# A minibinder against a DUF192 domain-containing protein

A tryptophan on a surface loop is the landmark of this site on the target, a DUF192 domain-containing protein from Alphaproteobacteria. The starting design, an 80-residue minibinder, laid its N-terminal tail along that loop and rested two helices on the neighbouring surface. All structures and changes in binding described here were predicted by computation, and none was observed in an experiment.

Target sequence: MKPAIKHLGFAALALIAGCSPGAADAGTKTAAEAAAPAVHPVSGLQIVPVTVTGTSGRHVFRSELARTSAEQAKGLMFRTELGDEEGMIFLRNPPDMATFWMRNTVIPLDIIFVGLDRRVMNIAANAVPYDETPLPAAGPTLAVLEINGGLAARLGIKPGDKVEW

Starting binder sequence: QYFDPDDLTNEEYFDLFLKGLEEEAAQMAEFGMGDLIEETLDLRYKMFMDFNRYYGRFDDEDMRRFEAEFEKFKERILSQ

Folding the sequences together gives this model.
Amino acid sequence: MKPAIKHLGFAALALIAGCSPGAADAGTKTAAEAAAPAVHPVSGLQIVPVTVTGTSGRHVFRSELARTSAEQAKGLMFRTELGDEEGMIFLRNPPDMATFWMRNTVIPLDIIFVGLDRRVMNIAANAVPYDETPLPAAGPTLAVLEINGGLAARLGIKPGDKVEW
Amino acid sequence: QYFDPDDLTNEEYFDLFLKGLEEEAAQMAEFGMGDLIEETLDLRYKMFMDFNRYYGRFDDEDMRRFEAEFEKFKERILSQ
């Protein structure tokens, strides 16, 4: 005799109908709200955790995700505040020789260049607000992480540290 | 935010790369990783040159010219 799997499927539908009067309202709303991705209220960009791990420990930055050319050209321009647990990650796809600058950027930043091996290469530390001098990566770049100026030194983030997103 | 290097000359572009290398080397030295600097410089240089050859930015003259510039740079960094 072949399996009763079809029978269980219809029984599940009947249970859903039985939950409509009260349980479906509470459960349905909660599930839908939990599925929504976090977005930054200023930029509208998705926020993702970026983890930097090295001998100094594990550091997590809630980072705005910049993907498109327009998003990456704008970056953190005109932003007046950035929390020490926040950042912006710039995904270079395909990877390239990333070069950055501080045009229209009003707060100091650490600009962390991440190589093809997903490890920190060089850090443009305490990049100067408004300075349009190009800030280069030390090689082909998979991603760039921007955090508050001076924070990498304070946390001991260094070349070779692993970056995950 | 991202700066587009397409308007740079190949010499300006290469000089920026060397600036990034010097910054990495200095940070490695600061953290006691001095023994790894030479192999890191060599790896970064190979990857950079292979990348720019593959995407057609550097021709054979660029490859020869920048090799000589890199060797002078490396000698300076390792003597520090």

The binder's tail paired with the backbone of target Gln72, Thr99 and Trp101. Its first helix crossed the target strand carrying Met121, Asn122 and Ile123, and its second covered target Pro140. Replacements were always made in the binder, and every residue numbered 69 or above in what follows belongs to the target. The starting design was the first running best.

## The helices around target Met121 and Ile123

The first design combined Q27R and F31H in the first helix, and its predicted affinity was far lower. Binder Gln27 had hydrogen-bonded to the backbone of target Ile123, while Phe31 had rested against target Gly156 and Lys158. The variant could not be placed reliably on the target. A long, charged arginine may have fitted poorly where a neutral amide had been, but its effect could not be separated from that of the histidine.

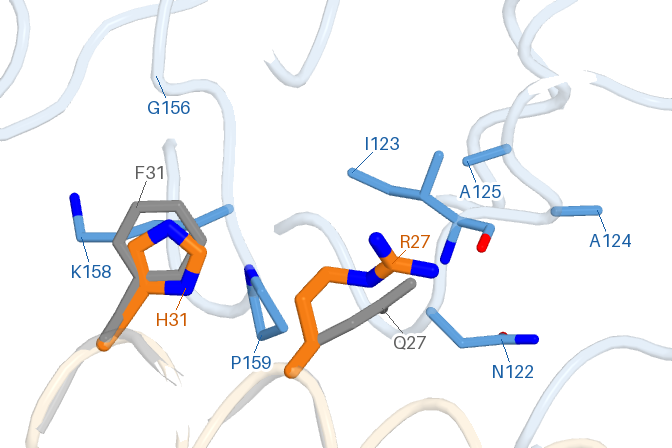
Q27R and F31H laid onto the earlier pose near target Ile123, Lys158 and Pro159, with old side chains gray, new ones orange and target residues blue. Here and below, any dashes link polar atoms that lie close in one sampled model; a bond that most other predictions lack is treated as absent in the text.

With G20H and E24M, in the same helix, the binder was predicted to bind far worse. Binder Gly20 had only grazed target Asn122 and the loop from Pro136 to Ala138, and Glu24 had lain against Met121, Asn122, Ala138 and Pro159. No trustworthy complex emerged. Glycine lets a helix approach a surface closely, so crowding by the histidine ring was a plausible cause.

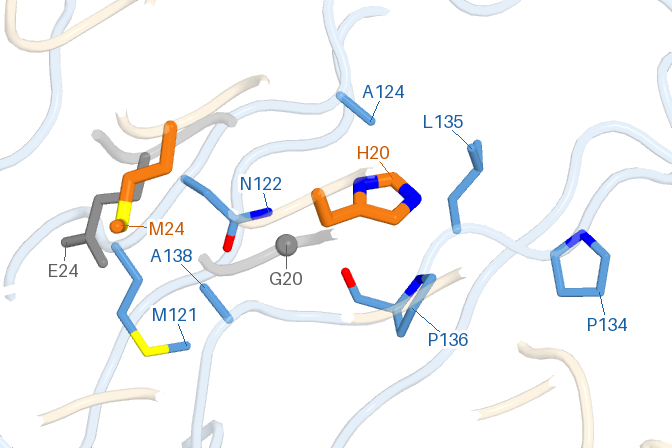
G20H and E24M beside target Met121, Asn122, Pro136 and Ala138.

R44K, in the second helix, was far inferior by the score. Arginine had touched target Met121 and Ala138, whereas lysine reached only Met121. Binder Gln1 also shifted toward target Gly75 and Leu76. Since the charge was conserved, arginine's reach or its flat guanidinium group may have mattered, although the contacts did not explain so large a drop.

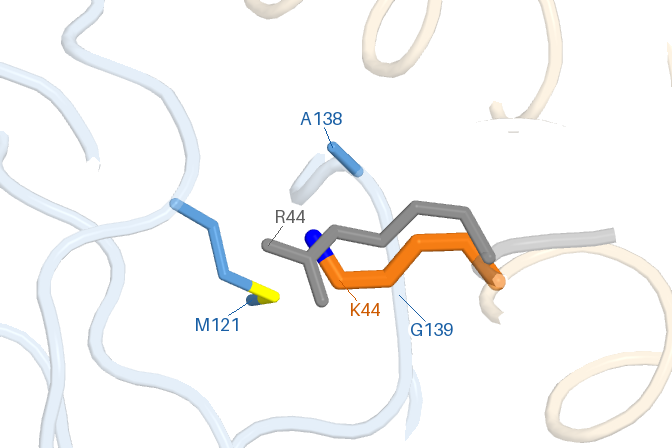
R44K with target Met121, Ala138 and Gly139.

## The tail beside target Arg92

Pairing Y2H in the tail with F17R in the first helix left predicted affinity about the same. Binder His2 kept the backbone bond to target Gln72 and gained a hydrogen bond to Arg92, but lacked tyrosine's contact with Phe100 and its bond to Asp96. Binder Arg17 exchanged packing against target Ala138 for hydrogen bonds to Thr99 and nearby backbone. Gains and losses may have cancelled, and neither replacement was kept.

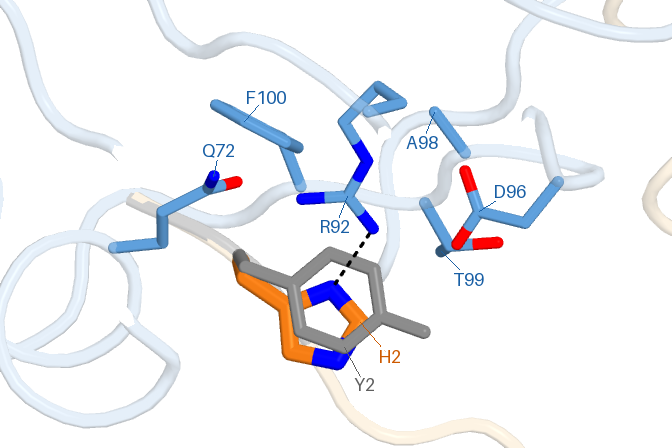
Y2H among target Gln72, Arg92, Asp96 and Phe100.

Y2E alone gave higher predicted affinity. Glutamate preserved the backbone bond to target Gln72 and the packing against Gln72, Arg92 and Phe100, and it added a salt bridge to Arg92. That charge pair probably outweighed the nearness of negatively charged Asp96. Binder Gln1 shifted just as it had with R44K, so that movement was a poor guide to the outcome. This design became the running best.

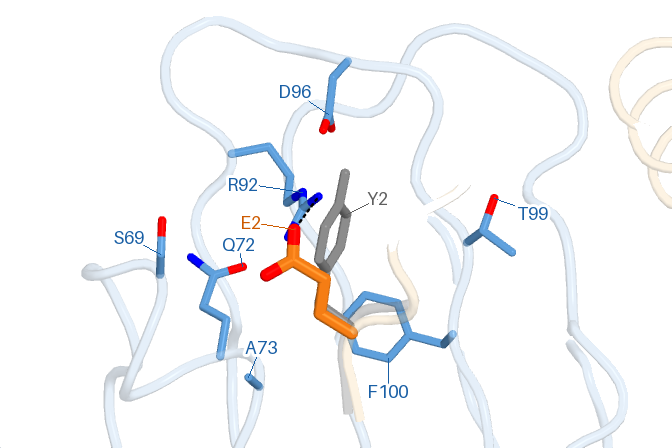
Y2E with target Gln72, Arg92, Asp96 and Phe100.

## The surfaces around target Pro140 and Pro159

The next design carried E24M in the first helix and M47V in the second, and it was superior by the score. Binder Met24 lay against target Met121, Asn122 and Pro159, a largely nonpolar patch that may suit methionine better than a carboxylate. The shorter Val47 gave up target Leu116 but held Pro140, and binder Arg44 gained a salt bridge to target Asp117. Neither replacement could be credited alone, and both joined Y2E in the running best. The result also cast suspicion on G20H in the earlier pairing with E24M.

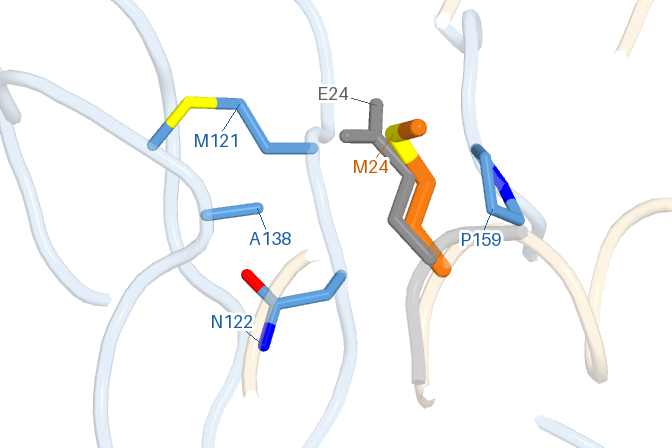
E24M against target Met121, Asn122, Ala138 and Pro159.

V47L made predicted affinity far lower. Valine had sat against target Pro140, but leucine found no lasting contact, and neighbouring binder Phe48 lost Pro140 as well. Both side chains are hydrophobic, so shape was the likely issue: leucine branches farther from the backbone than valine and is less flexible than the original methionine.

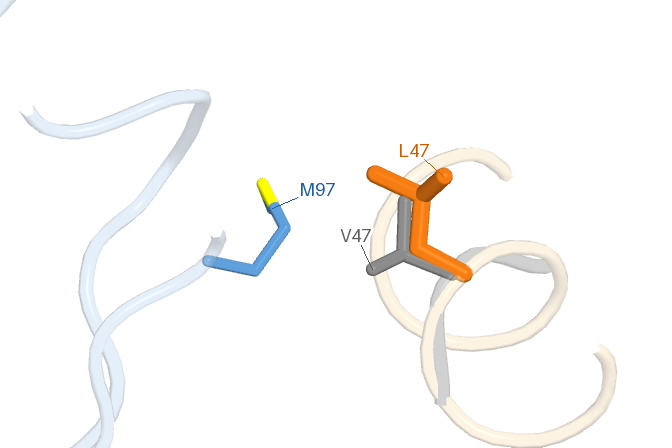
V47L near target Met97, with the old binder laid onto the new pose.

A design with E23M in the first helix and F51E in the second was predicted to bind far worse. Binder Glu23 had hydrogen-bonded to target Asn122, and Phe51 had covered Pro95, Asp96 and Pro140. The variant had no dependable placement. Methionine would forfeit the hydrogen bond and glutamate would bring negative charge toward Asp96, so either could have contributed.

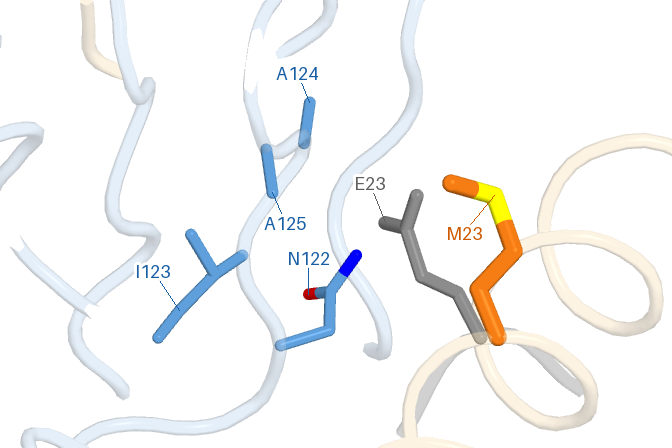
E23M laid onto the earlier pose beside target Asn122, Ile123 and Ala124.

## The edge of the target strand at Ile123

Q27E was far inferior by the score. No reliable pose was found, but the old contact suggested a reason. Glutamine's amide can donate a hydrogen bond to a backbone carbonyl, whereas the similarly sized glutamate can only accept one. The replacement probably broke the bond to target Ile123 and left an unpaired charge beside Pro159.

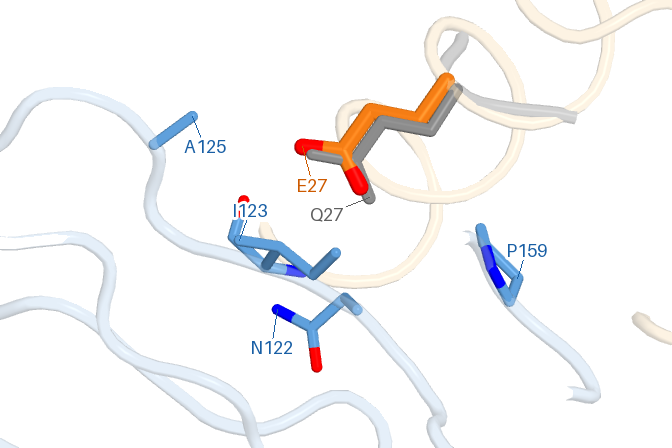
Q27E laid onto the earlier pose near target Asn122, Ile123 and Pro159.

For Q27L, predicted affinity was lower. Leucine fitted against target Asn122, Ile123 and Pro159 but could not bond to the backbone, and binder Phe48 again slipped off Pro140. The penalty was milder than with glutamate, suggesting that nonpolar packing partly made up for the missing amide.

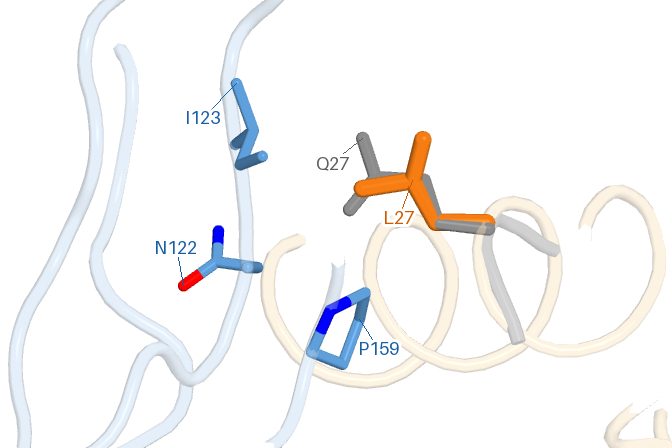
Q27L with target Asn122, Ile123 and Pro159.

Together, E23L and M28A in the first helix produced a design predicted to bind far worse. Binder Leu23 lost glutamate's hydrogen bond to target Asn122 and merely brushed the strand, while Ala28 scarcely reached Pro159, where methionine had rested. Binder Phe48 also lost Pro140. A polar link and nonpolar packing disappeared at once, so their shares of the loss stayed unknown.

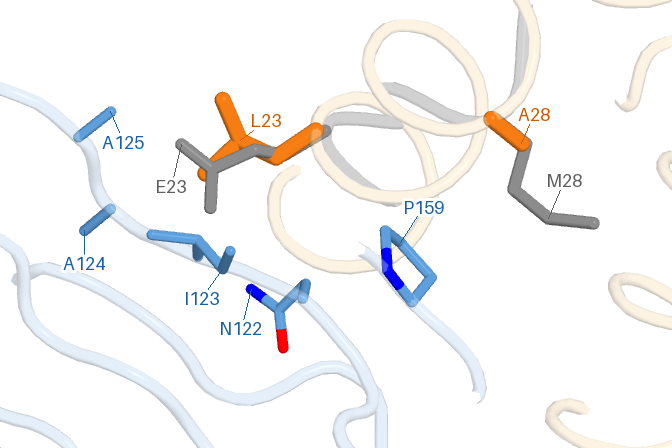
E23L and M28A near target Asn122, Ile123, Ala124 and Pro159.

G20V with Q27Y was far inferior to the running best by the score. The binder shifted on the target: Val20 met target Pro136, and Tyr27 lay against Met121 with no bond to Ile123. Binder Tyr13 and Phe17 both came away from target Met97. Added bulk at either position may have pushed the helix out of place.

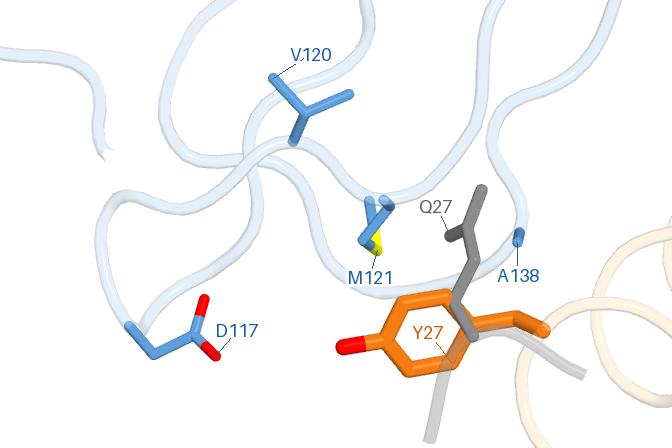
Q27Y near target Asp117, Val120 and Met121, with the old binder laid onto the new pose.

## The second helix and the tail

The charge reversal R44E led to lower predicted affinity. Arginine's salt bridge to target Asp117 vanished, and glutamate made only glancing contact with Met121, Ala138 and Gly139. Charge was probably only part of the explanation, since lysine had also fared badly here in the starting design.

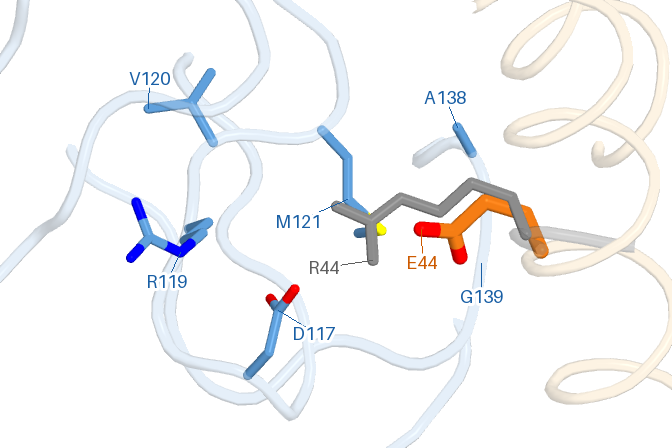
R44E with target Asp117, Met121, Ala138 and Gly139.

E2P with V47I came out roughly level by the score. Binder Pro2 lost both the salt bridge to target Arg92 and the backbone bond to Gln72, but nestled against Gln72, Phe90 and Phe100. Ile47, which branches near the backbone as valine does, retained target Pro140. Packing may therefore have substituted for the polar contacts at position 2. The running best did not change.

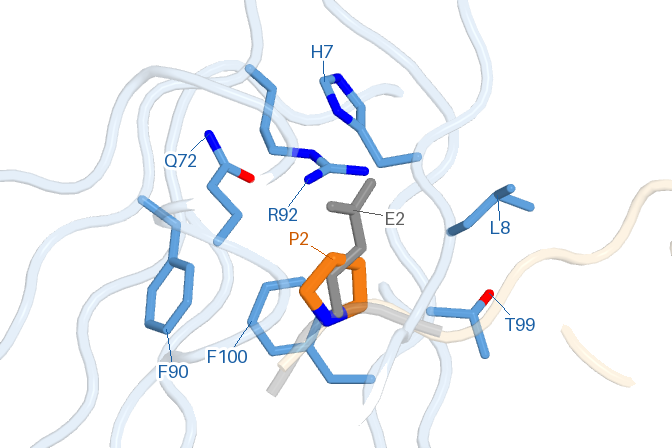
E2P among target Gln72, Phe90, Arg92 and Phe100.

After E2D and F51N, predicted affinity was essentially unchanged. Binder Asp2 kept the salt bridge to target Arg92 and the backbone bond to Gln72. Asn51 let go of target Pro95 and Asp96 but still touched Pro140, suggesting that an aromatic ring was dispensable there. Neither replacement was carried forward.

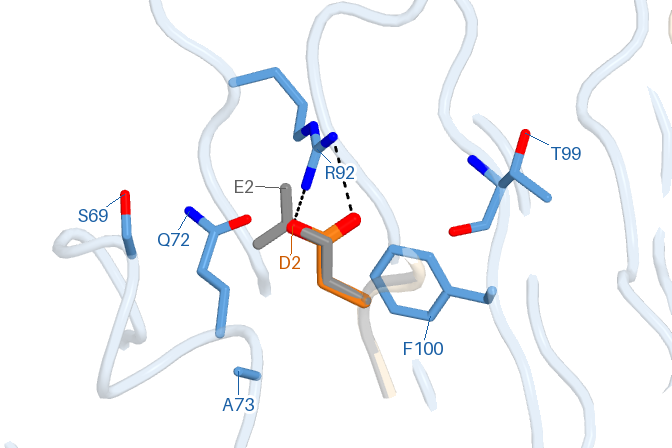
E2D beside target Gln72, Arg92 and Phe100.

## The target loops at Lys158 and Trp101

The design with L21E and F31L, both in the first helix, was predicted to bind far worse. Binder Leu21 had been in only faint contact with target Ala138, while Phe31 had lain on Gly156 and Lys158. With no credible pose for the variant, the cause stayed open. Both the new charge near a nonpolar surface and the loss of the flat ring were candidates.

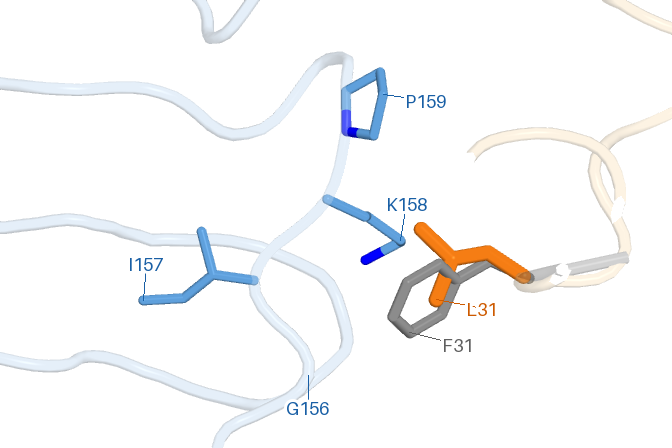
F31L laid onto the earlier pose by target Gly156, Ile157, Lys158 and Pro159.

F3M in the tail and Q27N in the first helix together gave higher predicted affinity. Binder Met3 preserved phenylalanine's backbone bond to target Thr99 and its packing against Thr99, Phe100, Trp101 and Pro134. Asn27 kept the bond to the Ile123 backbone with a shorter amide. Nearby, binder Glu23 gained a hydrogen bond to the backbone of target Ala124, and Phe31 reached Ile157. The helix may have settled closer to the strand, although neither replacement was tested alone. Both were kept.

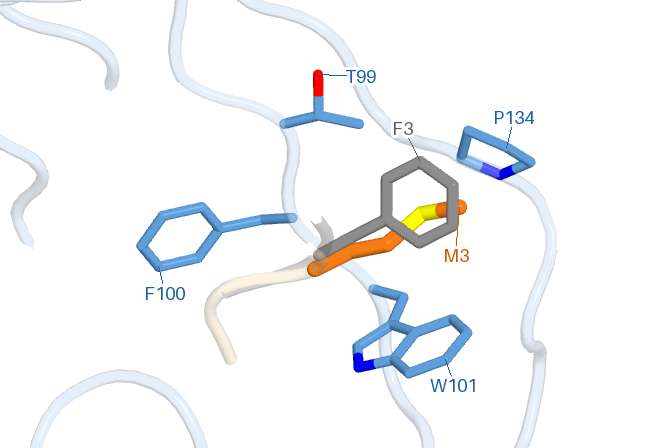
F3M against target Thr99, Phe100, Trp101 and Pro134.

## The whole interface

The best design overall carried Y2E, F3M, E24M, Q27N and M47V. It was predicted to bind far better than the starting design, and its interface was modelled with confidence.

Final binder sequence: QEMDPDDLTNEEYFDLFLKGLEEMAANMAEFGMGDLIEETLDLRYKVFMDFNRYYGRFDDEDMRRFEAEFEKFKERILSQ

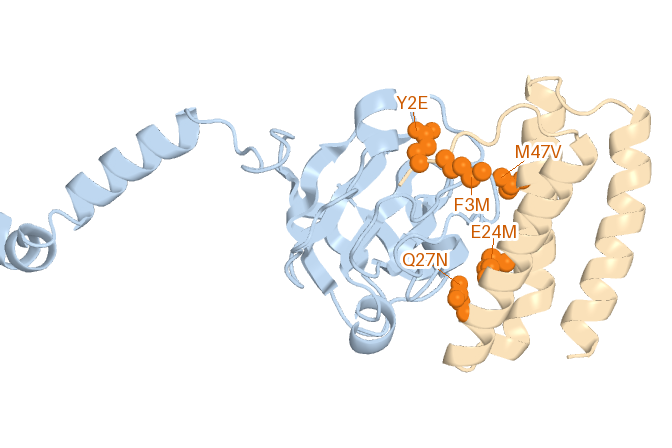
The final complex, with the target pale blue, the binder pale orange and the side chains that differ from the start as orange spheres.

In the tail, the predictions favored backbone pairing with target Gln72, Thr99 and Trp101, a hydrophobic side chain at binder position 3, and an acidic one at position 2 facing target Arg92. Proline was tolerated at position 2 in one paired design.

Along the first helix, they favored a neutral amide at position 27 to bond with the backbone of target Ile123. Paired replacements gave less direct support for glycine at 20, glutamate at 23, methionines at 24 and 28 around target Pro159, and phenylalanine at 31. In the second helix, they favored arginine at 44, near target Asp117 and Met121, and valine or isoleucine at 47 against Pro140.

By these predictions, the clearest things to avoid were glutamate or leucine at 27, lysine or glutamate at 44, and leucine at 47. Designs that added bulk at 20 or 27, or an acid at 21 or 51, also fared badly, though always alongside another replacement.